The starting design was an antibody Fv modelled against a VRR-NUC domain-containing protein from Bacillota.

Target sequence: MESEKVTEAYLRDEIKKLGGKAYKFVSPGETGVPDRLCILPGGKVFFVETKSEGKKSTPKQRQQQKRMRDLGCRVYSDVDTKAKVREVIRDAIHAT

Starting Fv: VH: EVQLVQSGAEVKKPGESLKISCKGSGYTSTTDWIGWVRQMPGKGLEWMGIIRALLSRIRYSPSFQGQVTISADKSITTAYLQWSSLKASDTAMYYCARVNTEITLGAYDLWGQGTLVTVSS VL: DIVMTQTPLSSPVTLGQPASISCRSSQSLLFGIGLILLSWLQQRPGQPPRLLIYEASNRLSGVPDRFSGSGAGTDFTLKISRVEAEDVGVYYCMQNLQLPPTFGGGTKVEIK

Co-folded model of the target and the binder:
Amino acid sequence: MESEKVTEAYLRDEIKKLGGKAYKFVSPGETGVPDRLCILPGGKVFFVETKSEGKKSTPKQRQQQKRMRDLGCRVYSDVDTKAKVREVIRDAIHAT
Amino acid sequence: EVQLVQSGAEVKKPGESLKISCKGSGYTSTTDWIGWVRQMPGKGLEWMGIIRALLSRIRYSPSFQGQVTISADKSITTAYLQWSSLKASDTAMYYCARVNTEITLGAYDLWGQGTLVTVSS
Amino acid sequence: DIVMTQTPLSSPVTLGQPASISCRSSQSLLFGIGLILLSWLQQRPGQPPRLLIYEASNRLSGVPDRFSGSGAGTDFTLKISRVEAEDVGVYYCMQNLQLPPTFGGGTKVEIK
Repeated sequence: MESEKVTEAYLRDEIKKLGGKAYKFVSPGETGVPDRLCILPGGKVFFVETKSEGKKSTPKQRQQQKRMRDLGCRVYSDVDTKAKVREVIRDAIHAT
Repeated sequence: EVQLVQSGAEVKKPGESLKISCKGSGYTSTTDWIGWVRQMPGKGLEWMGIIRALLSRIRYSPSFQGQVTISADKSITTAYLQWSSLKASDTAMYYCARVNTEITLGAYDLWGQGTLVTVSS
Repeated sequence: DIVMTQTPLSSPVTLGQPASISCRSSQSLLFGIGLILLSWLQQRPGQPPRLLIYEASNRLSGVPDRFSGSGAGTDFTLKISRVEAEDVGVYYCMQNLQLPPTFGGGTKVEIK
């Protein structure tokens, strides 16, 4: 069972290996924003909400995630394992 | 042992529908991505599309967009490739293949045995 | 689409001699600072494709060490140091940097 801290660190490290950056994302005055703003080479921008294994986004987090998607952002929810981190990165590499 | 097992060979007539399957065994398929590849008789390999079950995402090659439907069952243990109306030019071998994120970052490391589809009048 | 060009189309080789297969992409297959999204597949007669090499030079576990991959940018090579009878088949390079993924046209390796 993977903690959120382990999964988030793994995300950050794997993006760094690709020449990208996973910034901690904070929005003062807004709750429920995703944990990370990720950028890969080629201007590939996406957001990731990491969780402990088996945990889901809260209702507030889901609301924000939907709003961000409606605005055209790439948002990956409920990323709770290293395997899911790898799937997210693989999908983001192919984002156009 | 991890395998992709495809449904058996099909002999069809033009205009008929068809749905072929690709089932993973020896692992959970909820983390695996399944792509489909066509090989026309005596020809090379052509990527058709991919289903990314955990991300609820399906992508098609522009050459196959609107020509086939890729799907998976609710448990995401079986992926499908489907035609609503077959043409003689659909005669080919069809492979499914897995993208493995454990060992590689995006290589197709596991291939099904293939499903031969023959469409003749 | 990224065009993948393989040479030669056919490579007849005396048993026990080396074979070399070239693949050229229409644009660099480098992603970021170190990821090369180039794979080599083997297809023996009557069989599905089989992954040999991933990320240009990494041999998949269980693949004999007589197979090696090299290259960077747009130029890639698969080498078989000593061709055996079981190596007969068609070899494909494949890029997975850009959608749609694309394959080279194939190189047939045959004995004699």

All structures and binding effects here came from computed models, and none was measured. Binder residues carry H: (heavy) or L: (light) and are numbered sequentially along each chain, while target residues have no prefix.

The Fv sat mainly on the target's C-terminal helix. H:Trp33 lay against Glu87, Arg90 and Asp91, H:Arg52 and H:Arg57 formed salt bridges with Asp91, and H:Glu102 paired with Arg86. L:Asn96 hydrogen-bonded to Arg90 and His94, while L:Phe31 rested on a largely nonpolar patch around Leu40 and Ile93. This design was the first template, meaning the best design so far, from which each variant was made and against which it was judged.

The first variant was H:Asp32Phe, in CDR-H1, where the aspartate only grazed Glu87. This binder was predicted to bind far more strongly than the template. The phenylalanine also only grazed Glu87, so direct contacts did not explain the gain. Removing a negative charge near the glutamate, or changing how the loop packed, may have helped. The mutation was carried forward.

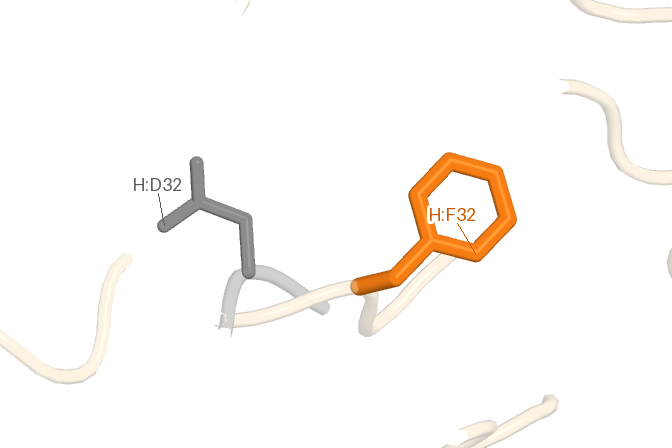
H:Asp32Phe, with the old side chain in gray and the new in orange; target residues are blue in close-ups, but none is near enough to be drawn here. Here and below, any dashes link polar atoms that lie close in one sampled model; only those that persist from model to model count as bonds in the text.

H:Arg57Lys + H:Gly106Ser changed a CDR-H2 arginine that packed and paired with Asp91, close to the like-charged Arg74, and a CDR-H3 glycine that brushed Arg90. The variant was expected to bind less tightly than the template. Lysine kept the salt bridge and the positive charge near Arg74 but lost the packing, and serine made no lasting contact. Either mutation could have been responsible.

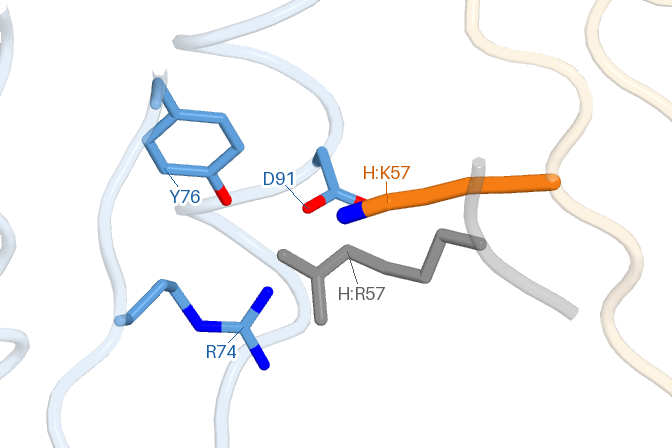
H:Arg57Lys with target Arg74, Tyr76 and Asp91.

In H:Leu55Arg + H:Thr101Trp, the CDR-H2 leucine had rested on Tyr76 and Asp91, and the CDR-H3 threonine on Arg90. The pair was flagged for a predicted affinity loss. Tryptophan spread over Arg86, Glu87 and Arg90, with a backbone hydrogen bond to Arg86. The arginine, however, gave up the leucine's packing and brought positive charge near Arg74, which may have outweighed the added contacts.

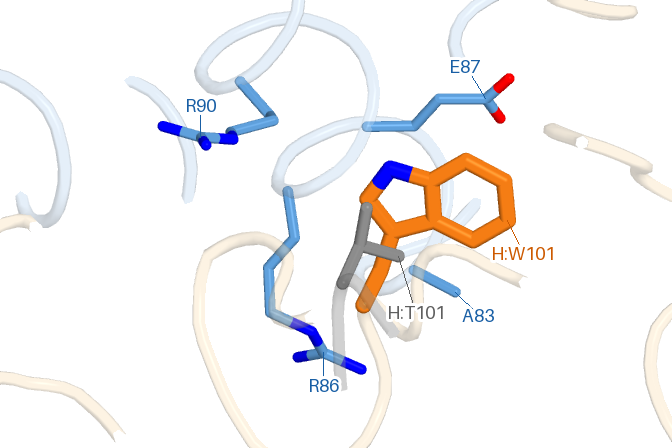
H:Thr101Trp with target Ala83, Arg86, Glu87 and Arg90.

H:Arg57Pro + L:Leu99Phe replaced an arginine paired with Asp91 and a CDR-L3 leucine lying against His94. The computed strength of binding shrank sharply. Proline held no stable contact, phenylalanine only skimmed His94, and both H:Arg52 and H:Thr101 lost packing against the helix. Proline restricts the backbone and may have distorted CDR-H2, though its effect was not isolated.

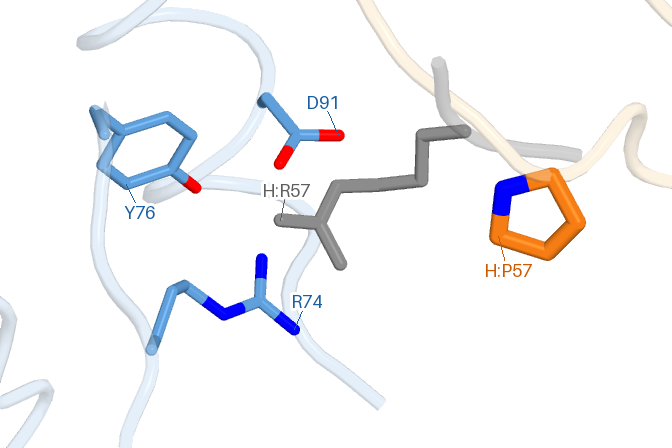
H:Arg57Pro with target Arg74, Tyr76 and Asp91.

L:Gln98Tyr was evaluated next, at a CDR-L3 position in marginal contact with His94. This binder was predicted to bind more weakly than the template. The tyrosine found no consistent partner on the target, and so small a change in contacts left the loss largely unexplained.

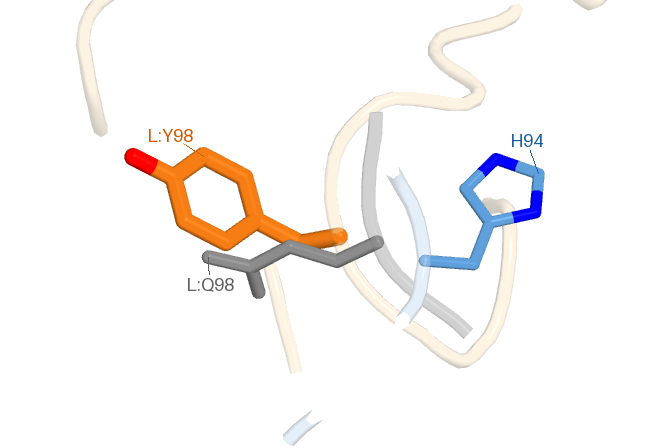
L:Gln98Tyr with target His94.

H:Arg52His + H:Thr101His altered the CDR-H2 arginine that paired with Asp91 and hydrogen-bonded to His94, along with the threonine against Arg90. Taken together, the mutations gave looser modelled binding. H:His52 still touched Asp91 but made neither polar interaction, while H:His101 lay across Arg86, Glu87 and Arg90. The lost bonds may have mattered, or a ring may have fitted poorly at H:101.

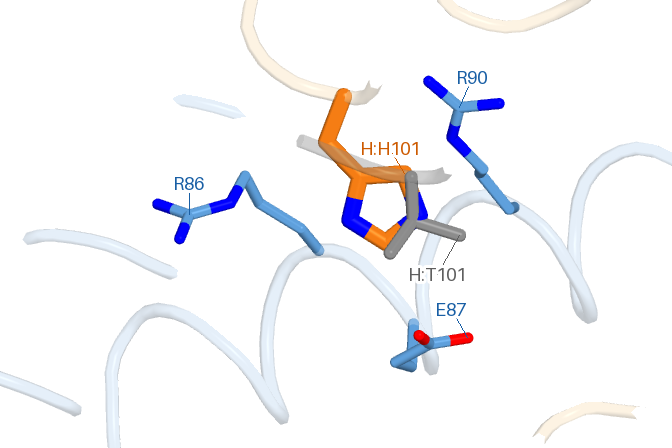
H:Thr101His with target Arg86, Glu87 and Arg90.

L:Phe31Leu changed the CDR-L1 residue nestled among Leu18, Leu40, Pro41, Lys44 and Ile93. The flag here was a large predicted loss of affinity. The variant could not be placed reliably on the target, so no new contacts could be read. Since leucine is also hydrophobic, the patch seemed to need the reach or flat face of a ring.

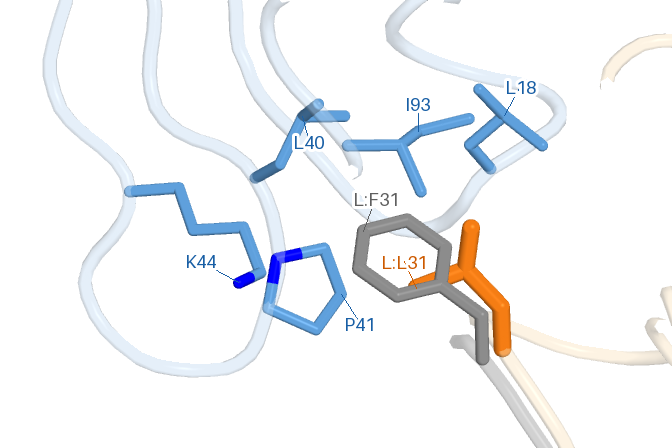
L:Phe31Leu with target Leu18, Leu40, Pro41, Lys44 and Ile93.

H:Thr31Ser + H:Arg57Glu involved a CDR-H1 threonine at the edge of Glu87 and, again, the arginine bridging to Asp91. For this variant, the predicted strength of binding fell. Serine stayed as peripheral as threonine had been. Glutamate put a negative charge beside Asp91, and that switch from attraction to repulsion was the likelier cause.

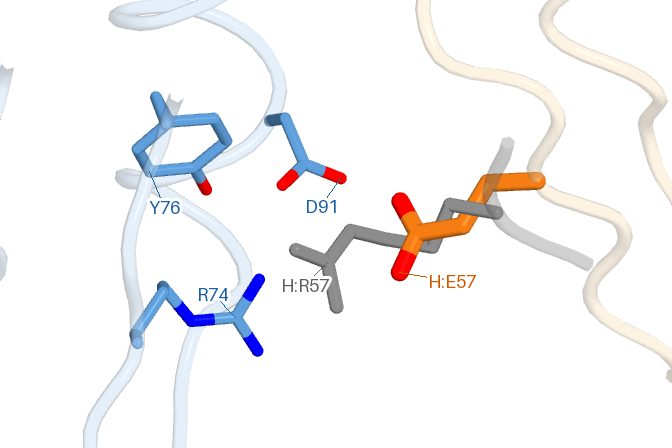
H:Arg57Glu with target Arg74, Tyr76 and Asp91.

H:Arg57Gln + H:Arg59His replaced two CDR-H2 arginines near Arg74, the first of them also paired with Asp91. This binder was computed to bind more weakly than the template. Glutamine scarcely reached Asp91, and histidine had no persistent contact. Any relief of repulsion from Arg74 apparently fell short when nothing took the place of the lost packing and salt bridge.

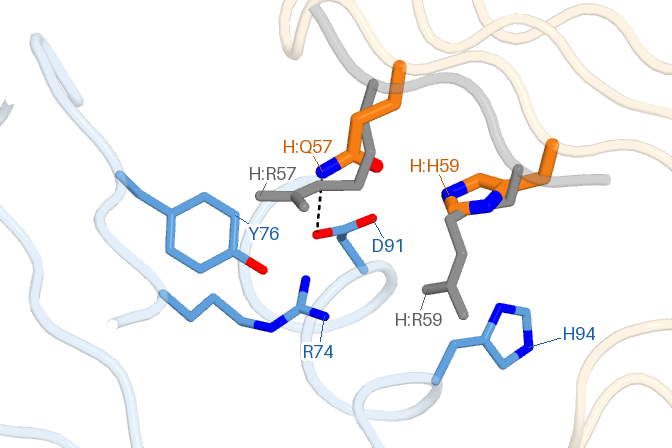
H:Arg57Gln + H:Arg59His with target Arg74, Tyr76, Asp91 and His94.

L:Asn96Leu changed the CDR-L3 asparagine that hydrogen-bonded to Arg90 and His94. Taken alone, this mutation was predicted to loosen binding. Leucine, similar in size but with a nonpolar side chain, only brushed the two residues. That suggested the position needed a polar group to engage them.

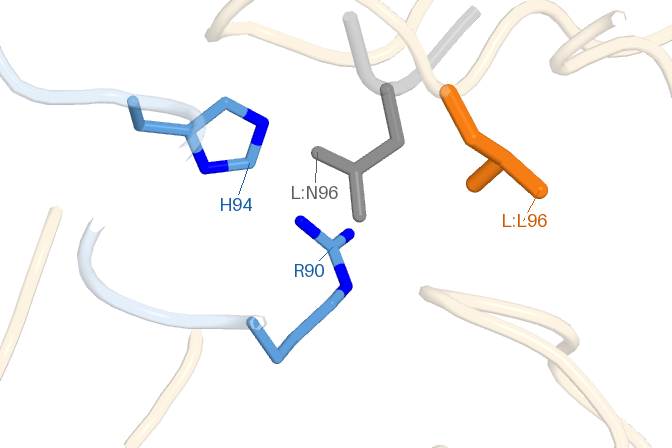
L:Asn96Leu with target Arg90 and His94.

H:Thr31Asn + H:Phe32Trp altered adjacent CDR-H1 residues, both in faint contact with Glu87. The calculation flagged a loss of affinity. Neither new side chain touched the target consistently. With so little contact to lose, the cause was unclear, though a larger ring at H:32 brought no evident benefit in this pairing.

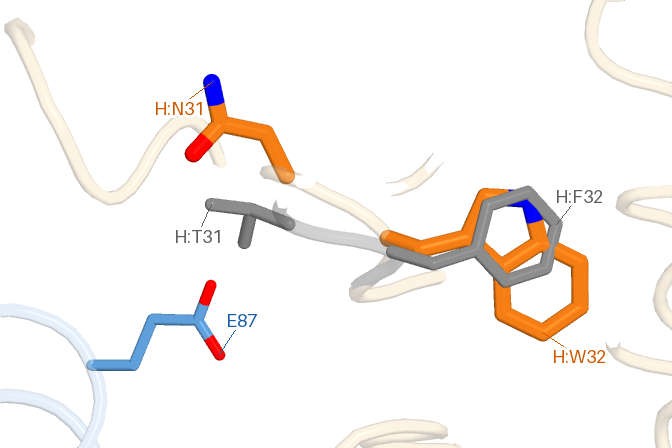
H:Thr31Asn + H:Phe32Trp with target Glu87.

H:Arg52Tyr + H:Arg57Ile replaced both arginines that bridged to Asp91, one also bonded to His94 and the other close to Arg74. For this variant, the predicted strength of binding grew. Tyrosine lay along Glu87, Arg90 and Asp91, and isoleucine against Tyr76 and Asp91. Nearby, H:Ala53 gained a backbone hydrogen bond to Glu87, H:Trp33 traded Asp91 for Arg86, and H:Leu55 lost its hold on Tyr76 and Asp91.

These two salt bridges were therefore dispensable in the model. Unlike the earlier substitutions, this pair supplied new uncharged packing while reducing positive charge near Arg74, which plausibly more than compensated. Both mutations entered the template.

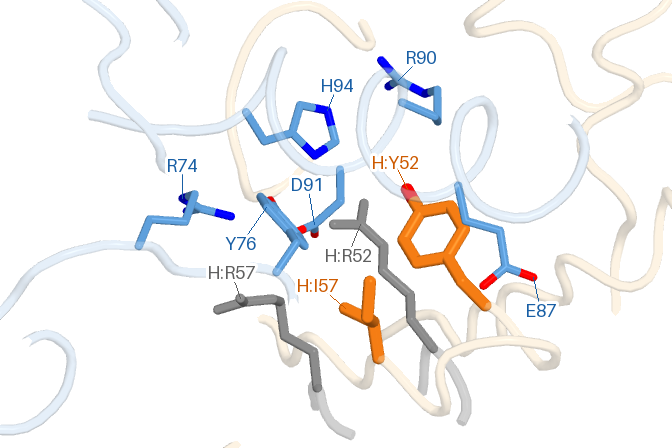
H:Arg52Tyr + H:Arg57Ile with target Arg74, Tyr76, Glu87, Arg90, Asp91 and His94.

H:Arg59Glu + L:Leu97Val changed an arginine that, while still near Arg74, now paired with Asp91, and a CDR-L3 leucine grazing Ile93 and His94. This binder was expected to bind more weakly than the new template. Valine remained just as marginal. Glutamate gained a hydrogen bond to His94 but faced Asp91 with a like charge, probably the greater effect.

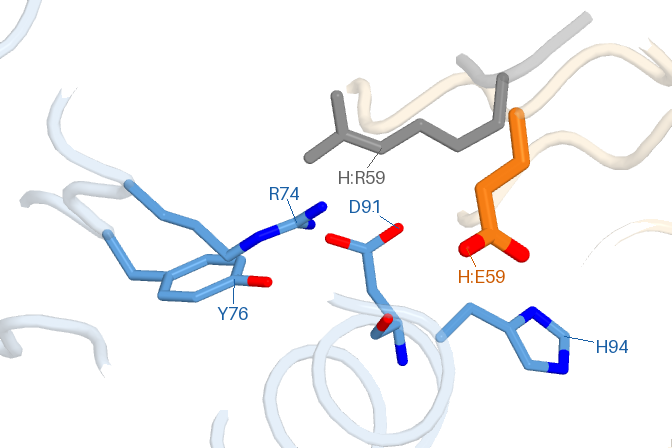
H:Arg59Glu with target Arg74, Tyr76, Asp91 and His94.

In H:Thr101Val + L:Phe31Asn, the threonine had lightly touched Arg86 and the phenylalanine had covered the nonpolar patch. The variant was modelled as binding less tightly than the template. Valine made a backbone hydrogen bond to Arg90, but L:Asn31 had no stable contact, and H:Leu105 and L:Asn96 lost hydrogen bonds to the helix. Loss of the ring was the likely cause, in line with the earlier leucine variant at L:31.

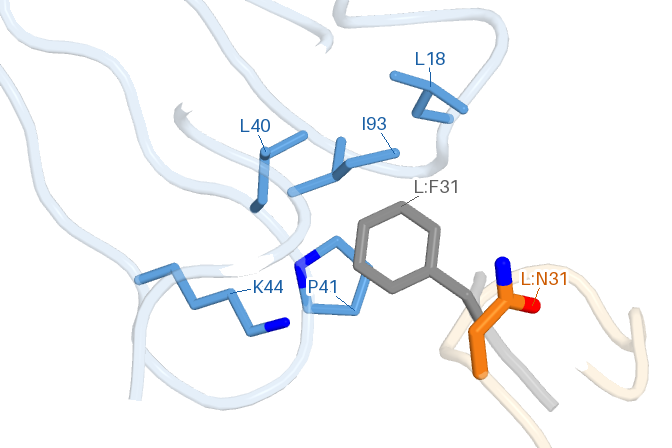
L:Phe31Asn with target Leu18, Leu40, Pro41, Lys44 and Ile93.

H:Trp33Val + L:Asn96Asp replaced the CDR-H1 tryptophan spanning Arg86, Glu87 and Arg90, and the asparagine bonded to Arg90 and His94. The pair was flagged for a predicted affinity gain. Aspartate formed a salt bridge with Arg90 and kept the hydrogen bonds to His94. Valine touched only Glu87. Backbone hydrogen bonds between CDR-H2 and Glu87 were lost, while H:Thr31 bonded to that glutamate and H:Leu55 settled against Tyr76 and Val88. The new charge pair offered a plausible explanation, but repacking around the smaller valine may also have contributed. Both mutations were carried forward.

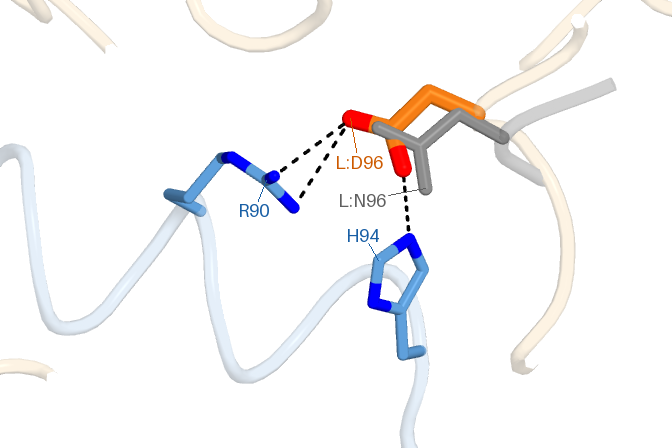
L:Asn96Asp with target Arg90 and His94.

L:Phe31Tyr + L:Asp96Glu added a hydroxyl to the ring on the nonpolar patch and lengthened the acid that held Arg90 and His94. The predicted strength of binding persisted at about the same level. Tyrosine kept Pro41, Lys44 and Ile93, exchanging contact with Leu18 and Leu40 for a hydrogen bond to the Pro41 backbone, and glutamate preserved the salt bridge. Retaining a ring and an acid appeared sufficient, although opposing effects could have cancelled. The template was left unchanged.

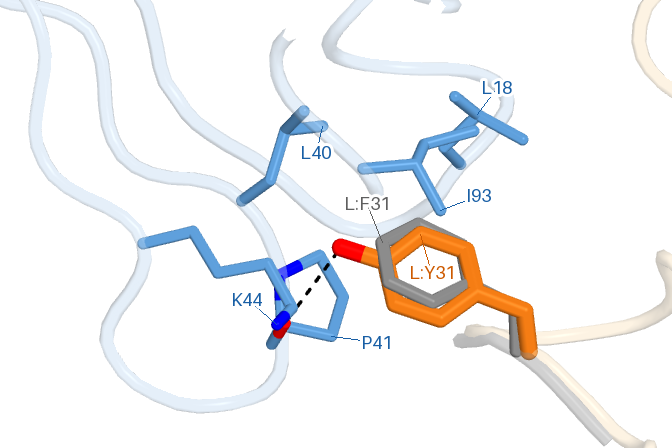
L:Phe31Tyr with target Leu18, Leu40, Pro41, Lys44 and Ile93.

The best design overall was H:Asp32Phe + H:Trp33Val + H:Arg52Tyr + H:Arg57Ile + L:Asn96Asp. Its interface was modelled with confidence, and it was predicted to bind far more strongly than the start.

Final Fv: VH: EVQLVQSGAEVKKPGESLKISCKGSGYTSTTFVIGWVRQMPGKGLEWMGIIYALLSIIRYSPSFQGQVTISADKSITTAYLQWSSLKASDTAMYYCARVNTEITLGAYDLWGQGTLVTVSS VL: DIVMTQTPLSSPVTLGQPASISCRSSQSLLFGIGLILLSWLQQRPGQPPRLLIYEASNRLSGVPDRFSGSGAGTDFTLKISRVEAEDVGVYYCMQDLQLPPTFGGGTKVEIK

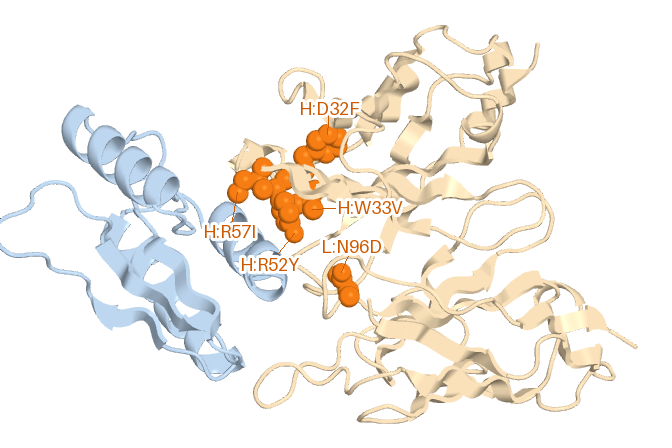
The whole final complex, with the target in pale blue, the binder in pale orange and the side chains that differ from the start as orange spheres.

On the light chain, the predictions favored an aromatic ring at L:31, against the patch around Leu40, Pro41 and Ile93, and an acid at L:96 to pair with Arg90 and bond to His94. On the heavy chain, they favored phenylalanine over aspartate at H:32 despite its minimal contact, and valine at H:33 in company with L:Asp96. In CDR-H2 they preferred uncharged packing from H:Tyr52, H:Leu55 and H:Ile57 across Tyr76 and the helix, with salt bridges retained on either side from H:Arg59 to Asp91 and from H:Glu102 in CDR-H3 to Arg86.

The clearest things to avoid were losing the ring at L:31, a nonpolar residue at L:96 and tyrosine at L:98. On the less direct evidence of paired mutations, the predictions also disfavored acids beside Asp91, extra positive charge near Arg74, proline at H:57 and bulky rings at H:101, even where those rings added contacts.